# Reading the interface between a minibinder and a cyclic nucleotide-binding protein

Our target was a cyclic nucleotide-binding protein from an unclassified Chryseobacterium, possibly a single domain of the full protein.

The target sequence: MITDENVLLQLGAFYEHYPAKEIIFQNGDIPHFFIQICSGTVELNNYHDDGREFTLNILSEGDSIGESLLFGDKNYPMNAVAKTDCTVIKLAKSSFLELVNSNREISSQLLEHLSDRLYYKYTMLFNRYSE

The site was a strand on the target's surface, together with nearby loops and the end of a helix. Against it we had an 87-residue minibinder.

The starting design: SETRRIITLKLLGKEIDIPIFYNRDNEKEREAARKAASELAELYLVLKAEGKSADEIFEALKEKVEKLKEEFKKKGLDIDIEIELKK

Modelled complex:
Amino acid sequence: MITDENVLLQLGAFYEHYPAKEIIFQNGDIPHFFIQICSGTVELNNYHDDGREFTLNILSEGDSIGESLLFGDKNYPMNAVAKTDCTVIKLAKSSFLELVNSNREISSQLLEHLSDRLYYKYTMLFNRYSE
Amino acid sequence: SETRRIITLKLLGKEIDIPIFYNRDNEKEREAARKAASELAELYLVLKAEGKSADEIFEALKEKVEKLKEEFKKKGLDIDIEIELKK
């Protein structure tokens, strides 16, 4: 999902630059920010109980990271790790929720985006089960 | 190896960069840098919500950076923070 950076900046968003291999957030962290990738590549991953890593998704410029977790009292169920040097734009959770609640076009775009992500997860689940 | 995280804030058409220099292979320094970045961002957001001027926000951030540097020194952490106003 892509939200105009100028709109985010007007609401108090800021940039953060992550060198490659740096952790953006970890499994169990409380989501405090809407996060959108401005440049670079981010891996969403997790670990099995035995310590084996598995990749959930690879995200790049224009993608938002973990925004679905902002709509509930859930902590992040995965890690987000910079695979390259990354720049993200971050907006406080409360400001993002106000933006979504006050702007019909943004909320409609978000709903469509979340619907597409859910469809992707179903196809990923099916492929995994079929092996 | 020395790594830097940078927080970039926009205030009245100007940029404030806050690079944090740390050793990412040192878990304590990595976590301290993450916490410092979060505290600086939180201070910025609070002051902006309070309607503080750009100058007031910049000065508050400078003061916070100095306090964080003192905390790192007391904890024996080799972390540095700079704060720059870009034109």
């Amino acid at each position: 999902m892509i939200t105009d950076e100028n709109v985010l900046l007007q609401l108090g968003a800021f940039y953060e630059h992550y060198p490659a291999k740096e952790i953006i957030f970890q499994n169990g962290d409380i989501p405090h920010f809407f996060i959108q990738i401005c440049s670079g590549t981010v891996e969403l991953n997790n670990y099995h109980d035995d310590g084996r890593e598995f990749t959930l998704n690879i995200l790049s410029e224009g993608d938002s990271i973990g925004e679905s977790l902002l709509f509930g009292d859930k902590n992040y169920p995965m890690n987000a790790v910079a695979k390259t040097d990354c720049t993200v734009i971050k907006l406080a959770k409360s400001s993002f929720l106000e933006l979504v609640n006050s702007n019909r076009e943004i909320s409609s775009q978000l709903l469509e985006h979340l619907s597409d992500r859910l469809y992707y997860k179903y196809t990923m689940l099916f492929n995994r089960y079929s092996e | 190896s020395e790594t830097r995280r940078i927080i970039t804030l926009k205030l009245l058409g100007k940029e404030i960069d806050i690079p944090i220099f740390y050793n990412r292979d040192n878990e304590k320094e990595r976590e301290a840098a993450r916490k410092a970045a979060s505290e600086l961002a939180e201070l910025y957001l609070v002051l902006k919500a309070e309607g503080k001027s750009a100058d007031e926000i910049f000065e508050a951030l400078k003061e916070k950076v100095e306090k964080l540097k003192e905390e790192f020194k007391k904890k024996g952490l080799d972390i540095d923070i700079e704060i720059e106003l870009k034109k």

The binder's first strand paired with the target's through backbone hydrogen bonds to Tyr15 and His17, while its first helix reached target Gly12, Phe14, Glu22 and Gln26. A script chose the mutations, all on the binder, and each step was compared with the current lead, the best design up to then. Every structure and every change in binding you will meet was computed, and none was measured.

## Step 1: Arginine 5 to methionine

We began with arginine 5 to methionine, and predicted binding worsened sharply. From the first strand, the arginine had formed salt bridges with target Glu16 and Glu22 and rested against Tyr18. The variant could not be placed reliably. Methionine is long but uncharged, so this acidic patch had probably lost the partner it needed.

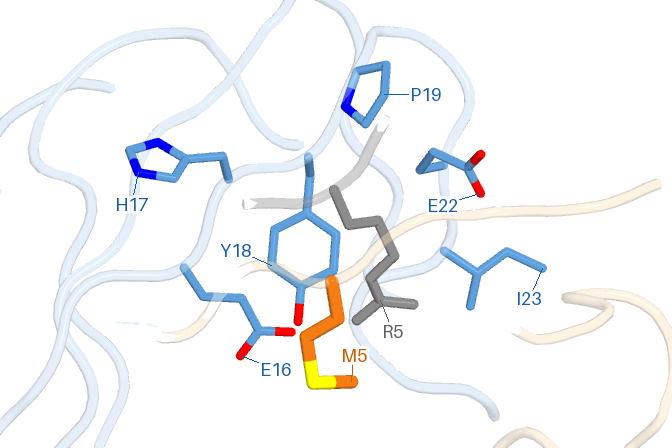
Arginine 5 to methionine near target Glu16, Tyr18 and Glu22, with the old side chain gray, the new one orange and the target's residues blue. Dashes in these pictures mark polar contacts in a single prediction; the text counts only contacts that most of the models share.

## Step 2: Isoleucine 6 to valine, arginine 34 to lysine

Next came isoleucine 6 to valine and arginine 34 to lysine: predicted binding went down. Ile6 had paired its backbone with target His17 and leaned on that residue, while Arg34, in the first helix, had hydrogen-bonded to target Gln26. Both replacements were chemically conservative but shorter. The variant's position was uncertain, and neither could be blamed alone.

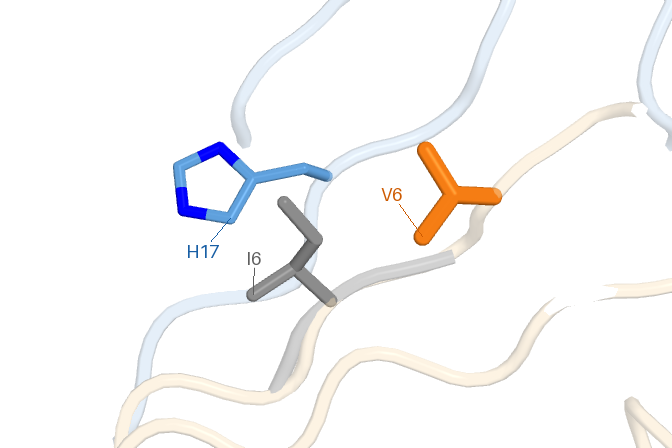
Isoleucine 6 to valine beside target His17, with the variant laid onto the earlier design's pose.

## Step 3: Lysine 10 to glutamate, tyrosine 44 to phenylalanine

If lysine 10 went to glutamate and tyrosine 44 to phenylalanine, the binder was expected to bind less well. Lys10 had lain against target Leu9, and Tyr44, on the first helix, had grazed target Gly12 and Ala13. Either the reversed charge or the missing hydroxyl might have mattered, but no dependable arrangement emerged to tell us.

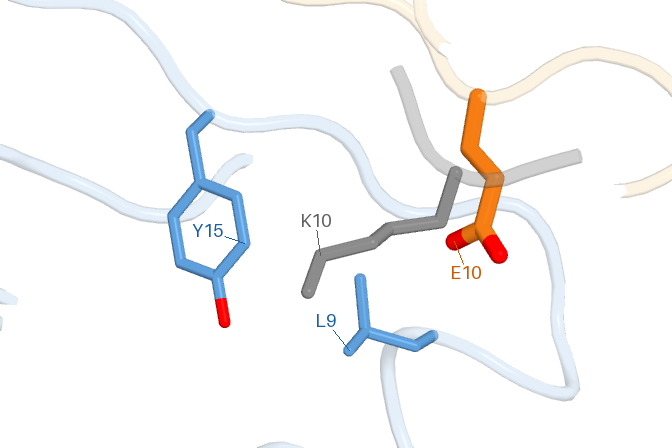
Lysine 10 to glutamate near target Leu9 and Tyr15.

## Step 4: Threonine 8 to isoleucine, leucine 9 to alanine, lysine 48 to phenylalanine

For threonine 8 to isoleucine, leucine 9 to alanine and lysine 48 to phenylalanine, the predicted direction was steeply upward. Thr8 had hydrogen-bonded to target Tyr15 and His17, whereas Ile8 only brushed Phe14. Shortening residue 9 moved its contact from target Phe14 to Leu9. On the helix, Phe48 covered target Leu11 as well as the Gly12 that lysine had reached.

Binder Tyr44 and Leu45 also settled against target Phe14, and Tyr44 hydrogen-bonded to the Gly12 backbone. Better nonpolar burial plausibly outweighed the lost strand bonds, though the credit belonged to the three mutations together. This became the current lead.

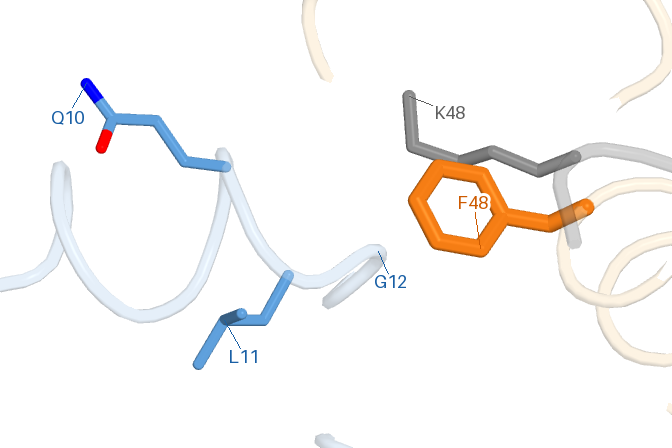
Lysine 48 to phenylalanine beside target Gln10, Leu11 and Gly12.

## Step 5: Isoleucine 6 to histidine, alanine 37 to lysine

When we put isoleucine 6 to histidine and alanine 37 to lysine into the binder, predicted affinity fell a long way. Residue 6 only skimmed the target strand before and after. On the helix, Lys37 gained a salt bridge with target Glu16, which alanine had hardly reached, but it also came close to target Lys90. Repulsion or crowding may have outweighed the new bridge, and the histidine may have contributed too.

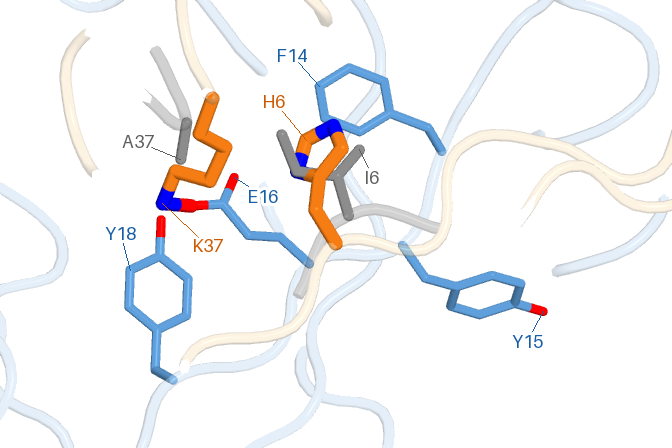
Isoleucine 6 to histidine and alanine 37 to lysine near target Phe14, Tyr15, Glu16 and Tyr18.

## Step 6: Tyrosine 44 to tryptophan

Here the mutation was tyrosine 44 to tryptophan, and modelled binding worsened. Like the tyrosine, tryptophan lay against target Gly12 and Phe14 and hydrogen-bonded to the Gly12 backbone. The larger ring bought nothing new, and the contacts did not explain the loss.

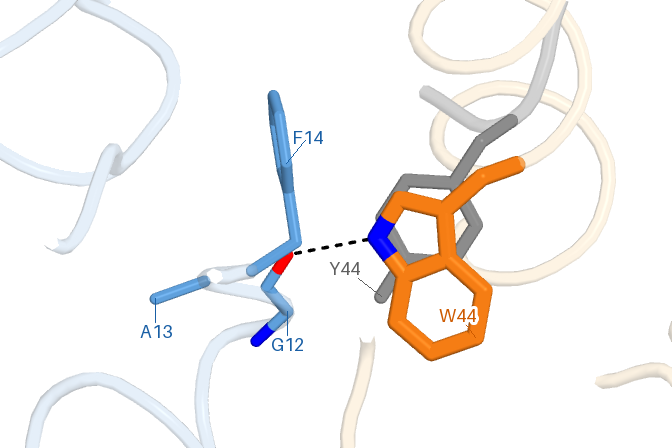
Tyrosine 44 to tryptophan beside target Gly12, Ala13 and Phe14.

## Step 7: Arginine 34 to leucine, alanine 37 to isoleucine, phenylalanine 48 to tyrosine

Then came arginine 34 to leucine, alanine 37 to isoleucine and phenylalanine 48 to tyrosine: predicted binding went far down. Leu34 gave up arginine's light contact with target Ile23 and Gln26, and Ile37 still only grazed Glu16. Tyr48 kept its contacts and added a hydrogen bond to the target Gln10 backbone. However, binder Tyr44 lost its bond to Gly12, and binder Leu45 left Phe14 and Phe33. Together, the mutations seemed to unseat the helix.

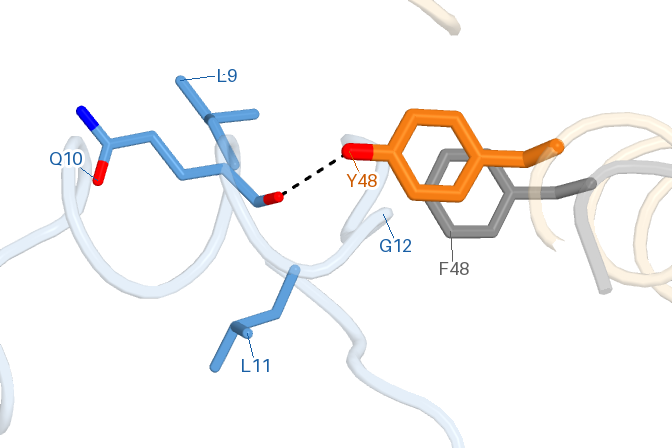
Phenylalanine 48 to tyrosine near target Leu9, Gln10, Leu11 and Gly12.

## Step 8: Alanine 37 to tyrosine

With alanine 37 to tyrosine alone, the binder was expected to bind much less well. The ring made no more than alanine's glancing contact with target Glu16. Binder Leu11 picked up target Gln10, but binder Leu45 came off Phe14. Lysine, isoleucine and tyrosine at 37 had now all appeared in much poorer designs, suggesting that the helix needed a small residue here to sit properly.

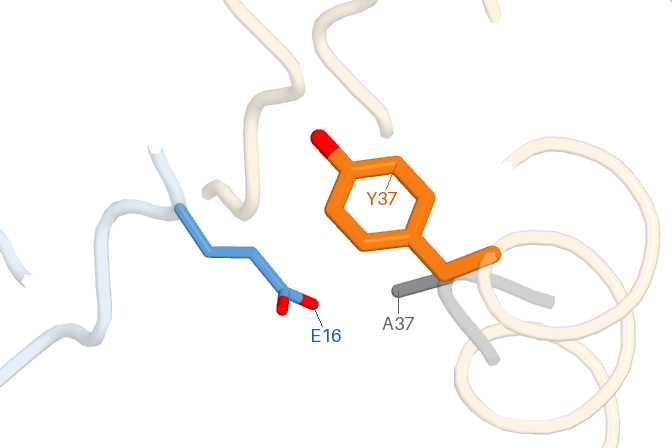
Alanine 37 to tyrosine beside target Glu16.

## Step 9: Arginine 4 to asparagine, isoleucine 8 to glutamate

For arginine 4 to asparagine and isoleucine 8 to glutamate, the predicted direction was steeply downward. In the current lead, Arg4 bridged to target Glu16 and lay against Tyr18; asparagine merely brushed His17 and Pro19. Glu8 restored backbone pairing with target Tyr15 and hydrogen-bonded to His17, and binder Arg34 gained a salt bridge with target Asp29. Those gains apparently could not repay the lost Arg4 bridge and binder Tyr44's departure from target Gly12.

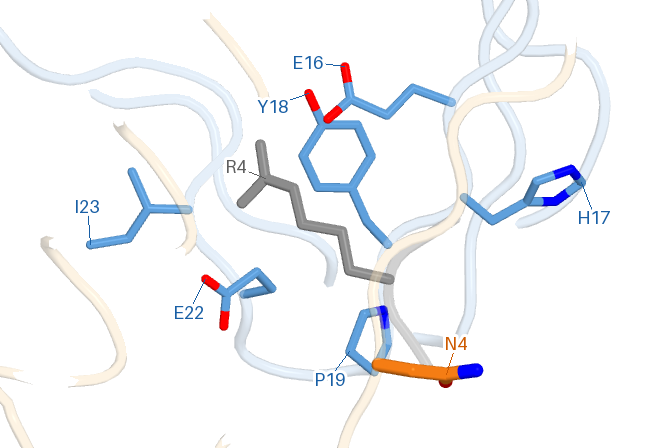
Arginine 4 to asparagine near target Glu16, His17, Tyr18 and Pro19.

## Step 10: Arginine 34 to valine

When we introduced arginine 34 to valine, computed affinity fell. The arginine had only skimmed target Ile23 and Gln26, and valine made no lasting contact at all. This isolated mutation suggested that arginine's reach or charge was useful even when its contacts looked slight.

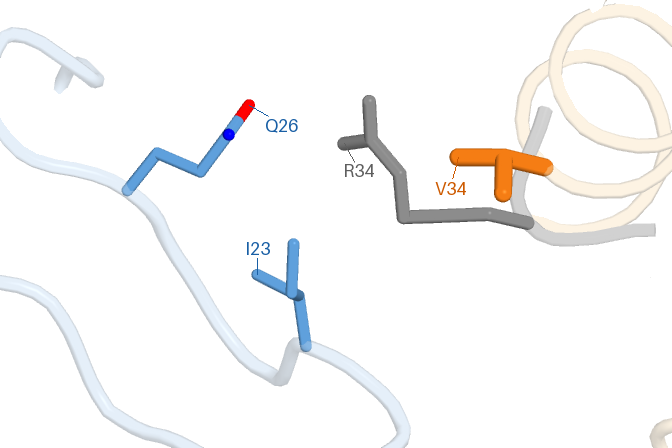
Arginine 34 to valine near target Ile23 and Gln26.

## Step 11: Isoleucine 6 to threonine, arginine 30 to histidine

The mutations here were isoleucine 6 to threonine and arginine 30 to histidine, and predicted binding improved. Where Ile6 had grazed the target strand, Thr6 paired its backbone with His17; threonine is branched like isoleucine and suits a strand well. Early in the first helix, Arg30 had scarcely met target Glu22, but His30 hydrogen-bonded to it and nestled against it and Ile23.

Binder Arg24 also settled against target Glu22 and the like-charged Lys21, while binder Tyr44 let go of Gly12. A closer fit along the strand and loop may explain the gain. Both mutations were carried forward into the current lead.

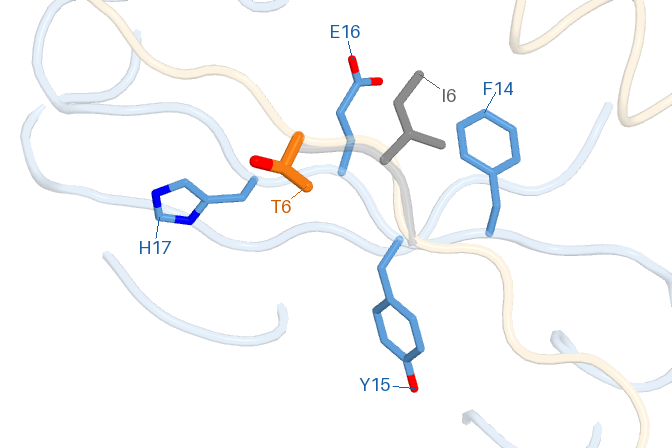
Isoleucine 6 to threonine alongside target Phe14, Tyr15, Glu16 and His17.

## Step 12: Isoleucine 8 to arginine, lysine 10 to tryptophan

Next were isoleucine 8 to arginine and lysine 10 to tryptophan: modelled binding went far down. Ile8 was by now paired with the target Tyr15 backbone, and arginine kept that pairing. Lys10 had rested against Tyr15, whereas tryptophan only brushed target Leu9, and binder Arg24 drew away from target Lys21. Losing the lysine's contact may have hurt, but so may replacing a strand-favoring isoleucine with a charged residue.

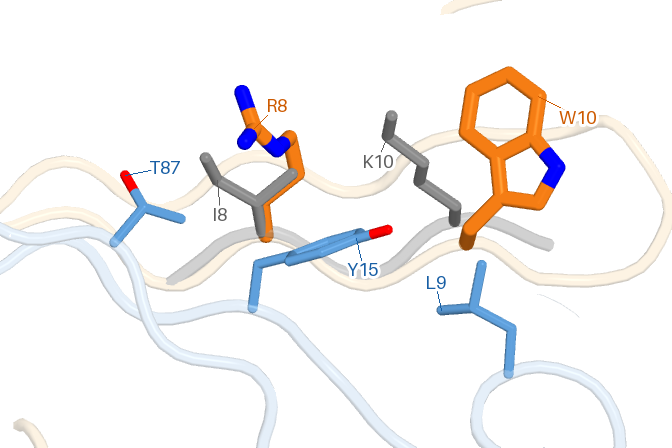
Isoleucine 8 to arginine and lysine 10 to tryptophan near target Leu9, Tyr15 and Thr87.

## Step 13: Leucine 45 to serine

If leucine 45 went to serine, the binder was expected to bind better. Leucine had pressed against target Phe14, Phe33 and Ala92, which serine touched only lightly. In exchange, binder Ala41 and Glu42 reached target Phe33, binder Arg34 lay against Gln26, and binder Arg24 moved clear of the like charge on Lys21. Removing bulk perhaps let the helix settle more evenly. Ser45 joined the current lead.

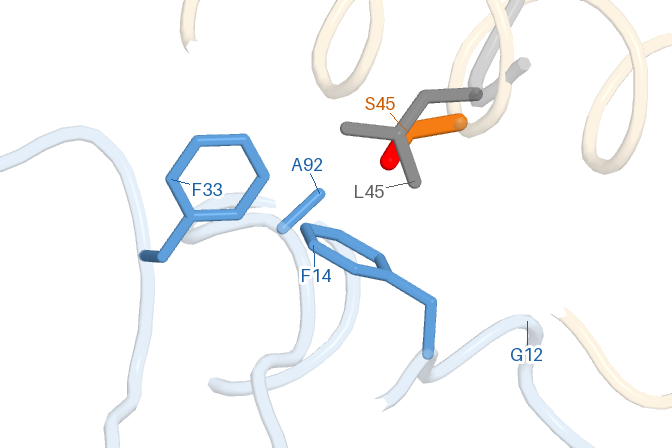
Leucine 45 to serine near target Gly12, Phe14, Phe33 and Ala92.

## Step 14: Arginine 4 to methionine, isoleucine 8 to leucine, arginine 34 to leucine

For arginine 4 to methionine, isoleucine 8 to leucine and arginine 34 to leucine, the predicted direction was sharply downward. Arg4 had been marginal in this lead, while Ile8 had paired with target Tyr15 and leaned on His17. Arg34 had hydrogen-bonded to target Gln26 and bridged to Asp29, neither of which a leucine side chain can do. That made it a likely contributor, but the variant had no trustworthy placement and the mutations could not be separated.

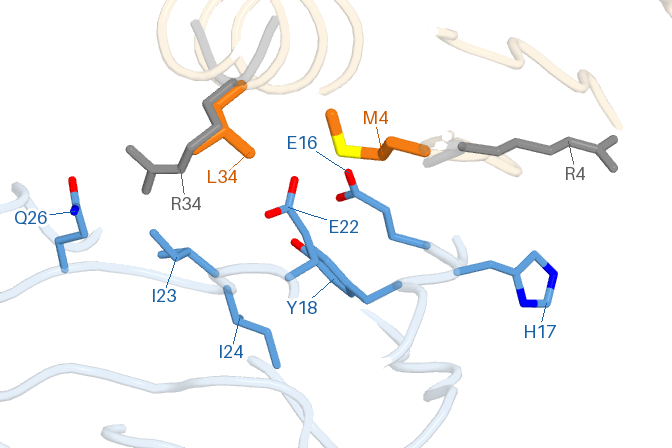
Arginine 34 to leucine and arginine 4 to methionine near target Glu16, Tyr18, Ile23 and Gln26, with the variant laid onto the earlier design's pose.

## Step 15: Threonine 3 to serine, serine 45 to alanine

When we made threonine 3 to serine and serine 45 to alanine, predicted affinity dropped steeply. Thr3 had sat against target Pro19, which serine, lacking the methyl group, only grazed. Ala45 kept just a faint contact with target Ala92, and binder Arg24 came off target Glu22. The methyl or the hydroxyl could have mattered, so smallness at 45 was no guarantee.

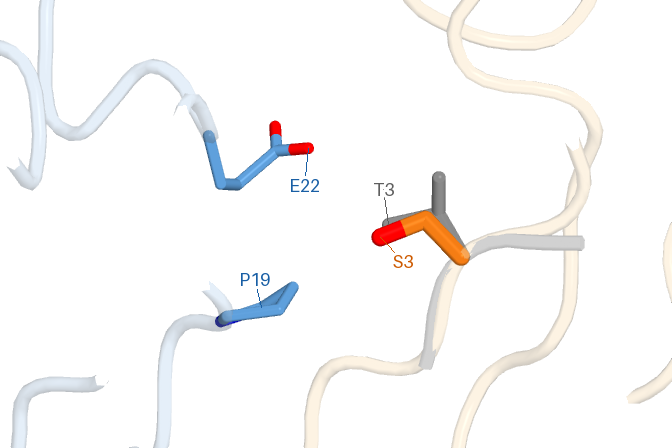
Threonine 3 to serine near target Pro19 and Glu22.

## Step 16: Histidine 30 to tyrosine

This time the mutation was histidine 30 to tyrosine, and predicted binding held about steady. Tyrosine preserved the contacts with target Glu22 and Ile23 and added a hydrogen bond to the Ile23 backbone. Binder Thr3 reached Glu22, and binder Arg24 bridged to it but again neared target Lys21. Either polar ring seemed to serve, and the current lead kept histidine.

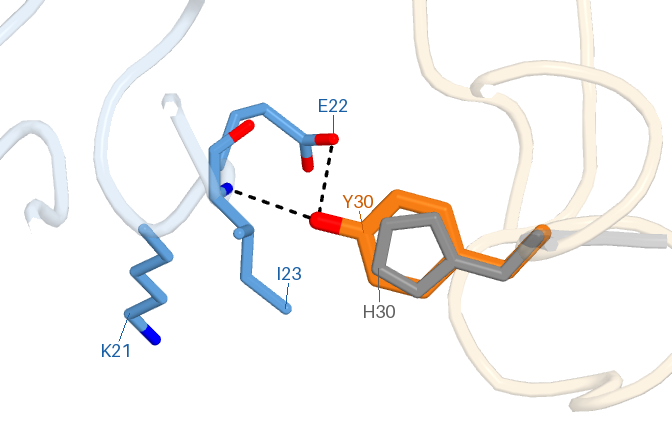
Histidine 30 to tyrosine beside target Lys21, Glu22 and Ile23.

## Step 17: Arginine 5 to leucine, isoleucine 7 to tyrosine, tyrosine 44 to serine

Then came arginine 5 to leucine, isoleucine 7 to tyrosine and tyrosine 44 to serine: computed binding went far down. Leu5 lost the salt bridge to target Glu16 and the hydrogen bond to Tyr18. Residue 7 traded target Phe14 and Glu16 for Tyr15, and Ser44 no longer reached Phe14. Binder Thr6 and Ile8 lost their backbone pairing, and Thr3 left target Pro19. New polar contacts from binder Arg24 and Glu42 apparently could not make up for a loosened strand.

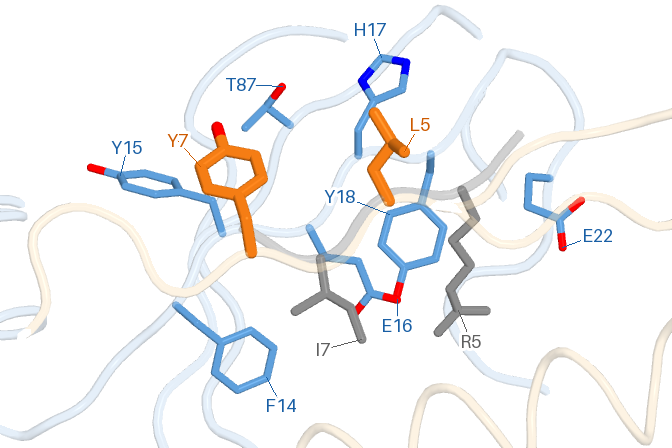
Arginine 5 to leucine and isoleucine 7 to tyrosine near target Phe14, Tyr15, Glu16 and Tyr18.

## Step 18: Glutamate 42 to leucine

With glutamate 42 to leucine, the binder was expected to bind about equally well. From the first helix, glutamate had already lain against target Phe33. Leucine added His32, and binder Arg34 picked up target Ile23. The charge seemed dispensable and the extra contact of little value, so the current lead stayed.

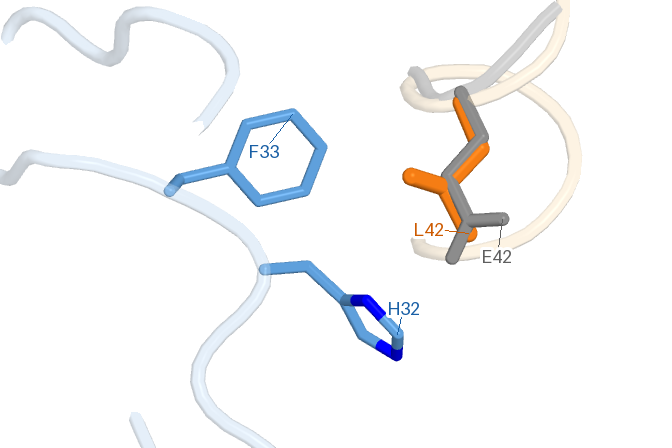
Glutamate 42 to leucine beside target His32 and Phe33.

## Step 19: Glutamate 42 to leucine, lysine 69 to glutamate, glutamate 70 to lysine

For glutamate 42 to leucine, lysine 69 to glutamate and glutamate 70 to lysine, the predicted direction was flat. Leu42 again met target His32 and Phe33. Residues 69 and 70, on the second helix, had no lasting target contact either way, and swapping them preserved the net charge, which probably explains why they added nothing. None was kept.

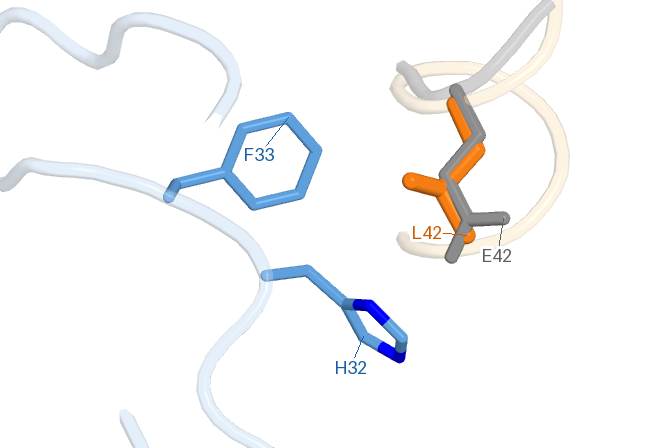
Glutamate 42 to leucine against target His32 and Phe33.

## What the predictions favored

The best design came from step 13 and carried Thr6, Ile8, Ala9, His30, Ser45 and Phe48. It was predicted to bind far better than the start, with a confidently modelled interface.

Its sequence: SETRRTIIAKLLGKEIDIPIFYNRDNEKEHEAARKAASELAELYSVLFAEGKSADEIFEALKEKVEKLKEEFKKKGLDIDIEIELKK

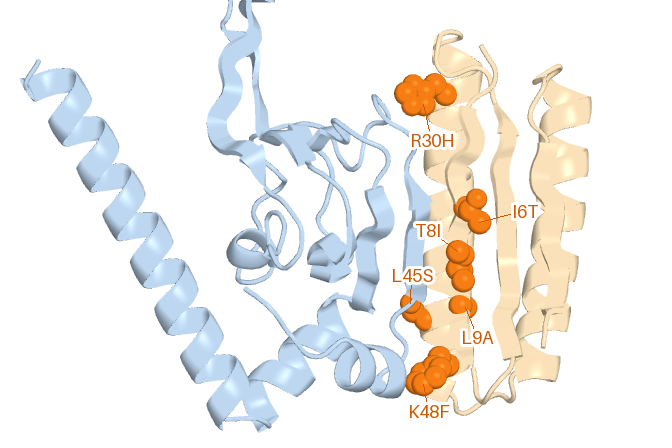
The whole final complex, with the target pale blue, the binder pale orange and the side chains that differ from the start as orange spheres.

The predictions favored a binder strand paired with target Tyr15 and His17, here through Ile8 and Thr6. Along it, Arg5 supplied a positive charge for target Glu16 and a hydrogen bond to Tyr18, despite the nearby Lys90. Binder Thr3, Ile7 and Lys10 lay against target Pro19, Phe14 and Tyr15 respectively, though none was tested alone.

At the target's polar loops, they favored a hydrogen-bonding ring at binder position 30 for Glu22, supported by binder Tyr22 and Arg24, and an arginine at 34 for Gln26 and Asp29. Over the nonpolar patch, the favored helix set Tyr44 against target Phe14 and Phe48 against Gln10, Leu11 and Gly12. Small residues lay alongside, with alanine at 37 and 41 and serine at 45, while position 42 accepted glutamate or leucine.

The predictions argued against nonpolar replacements for binder Arg5 or Arg34, bulk at 37, tryptophan at 44 and a return to leucine at 45. They also gave little reward for a new hydrogen bond or salt bridge when the strand or helix lost its fit elsewhere.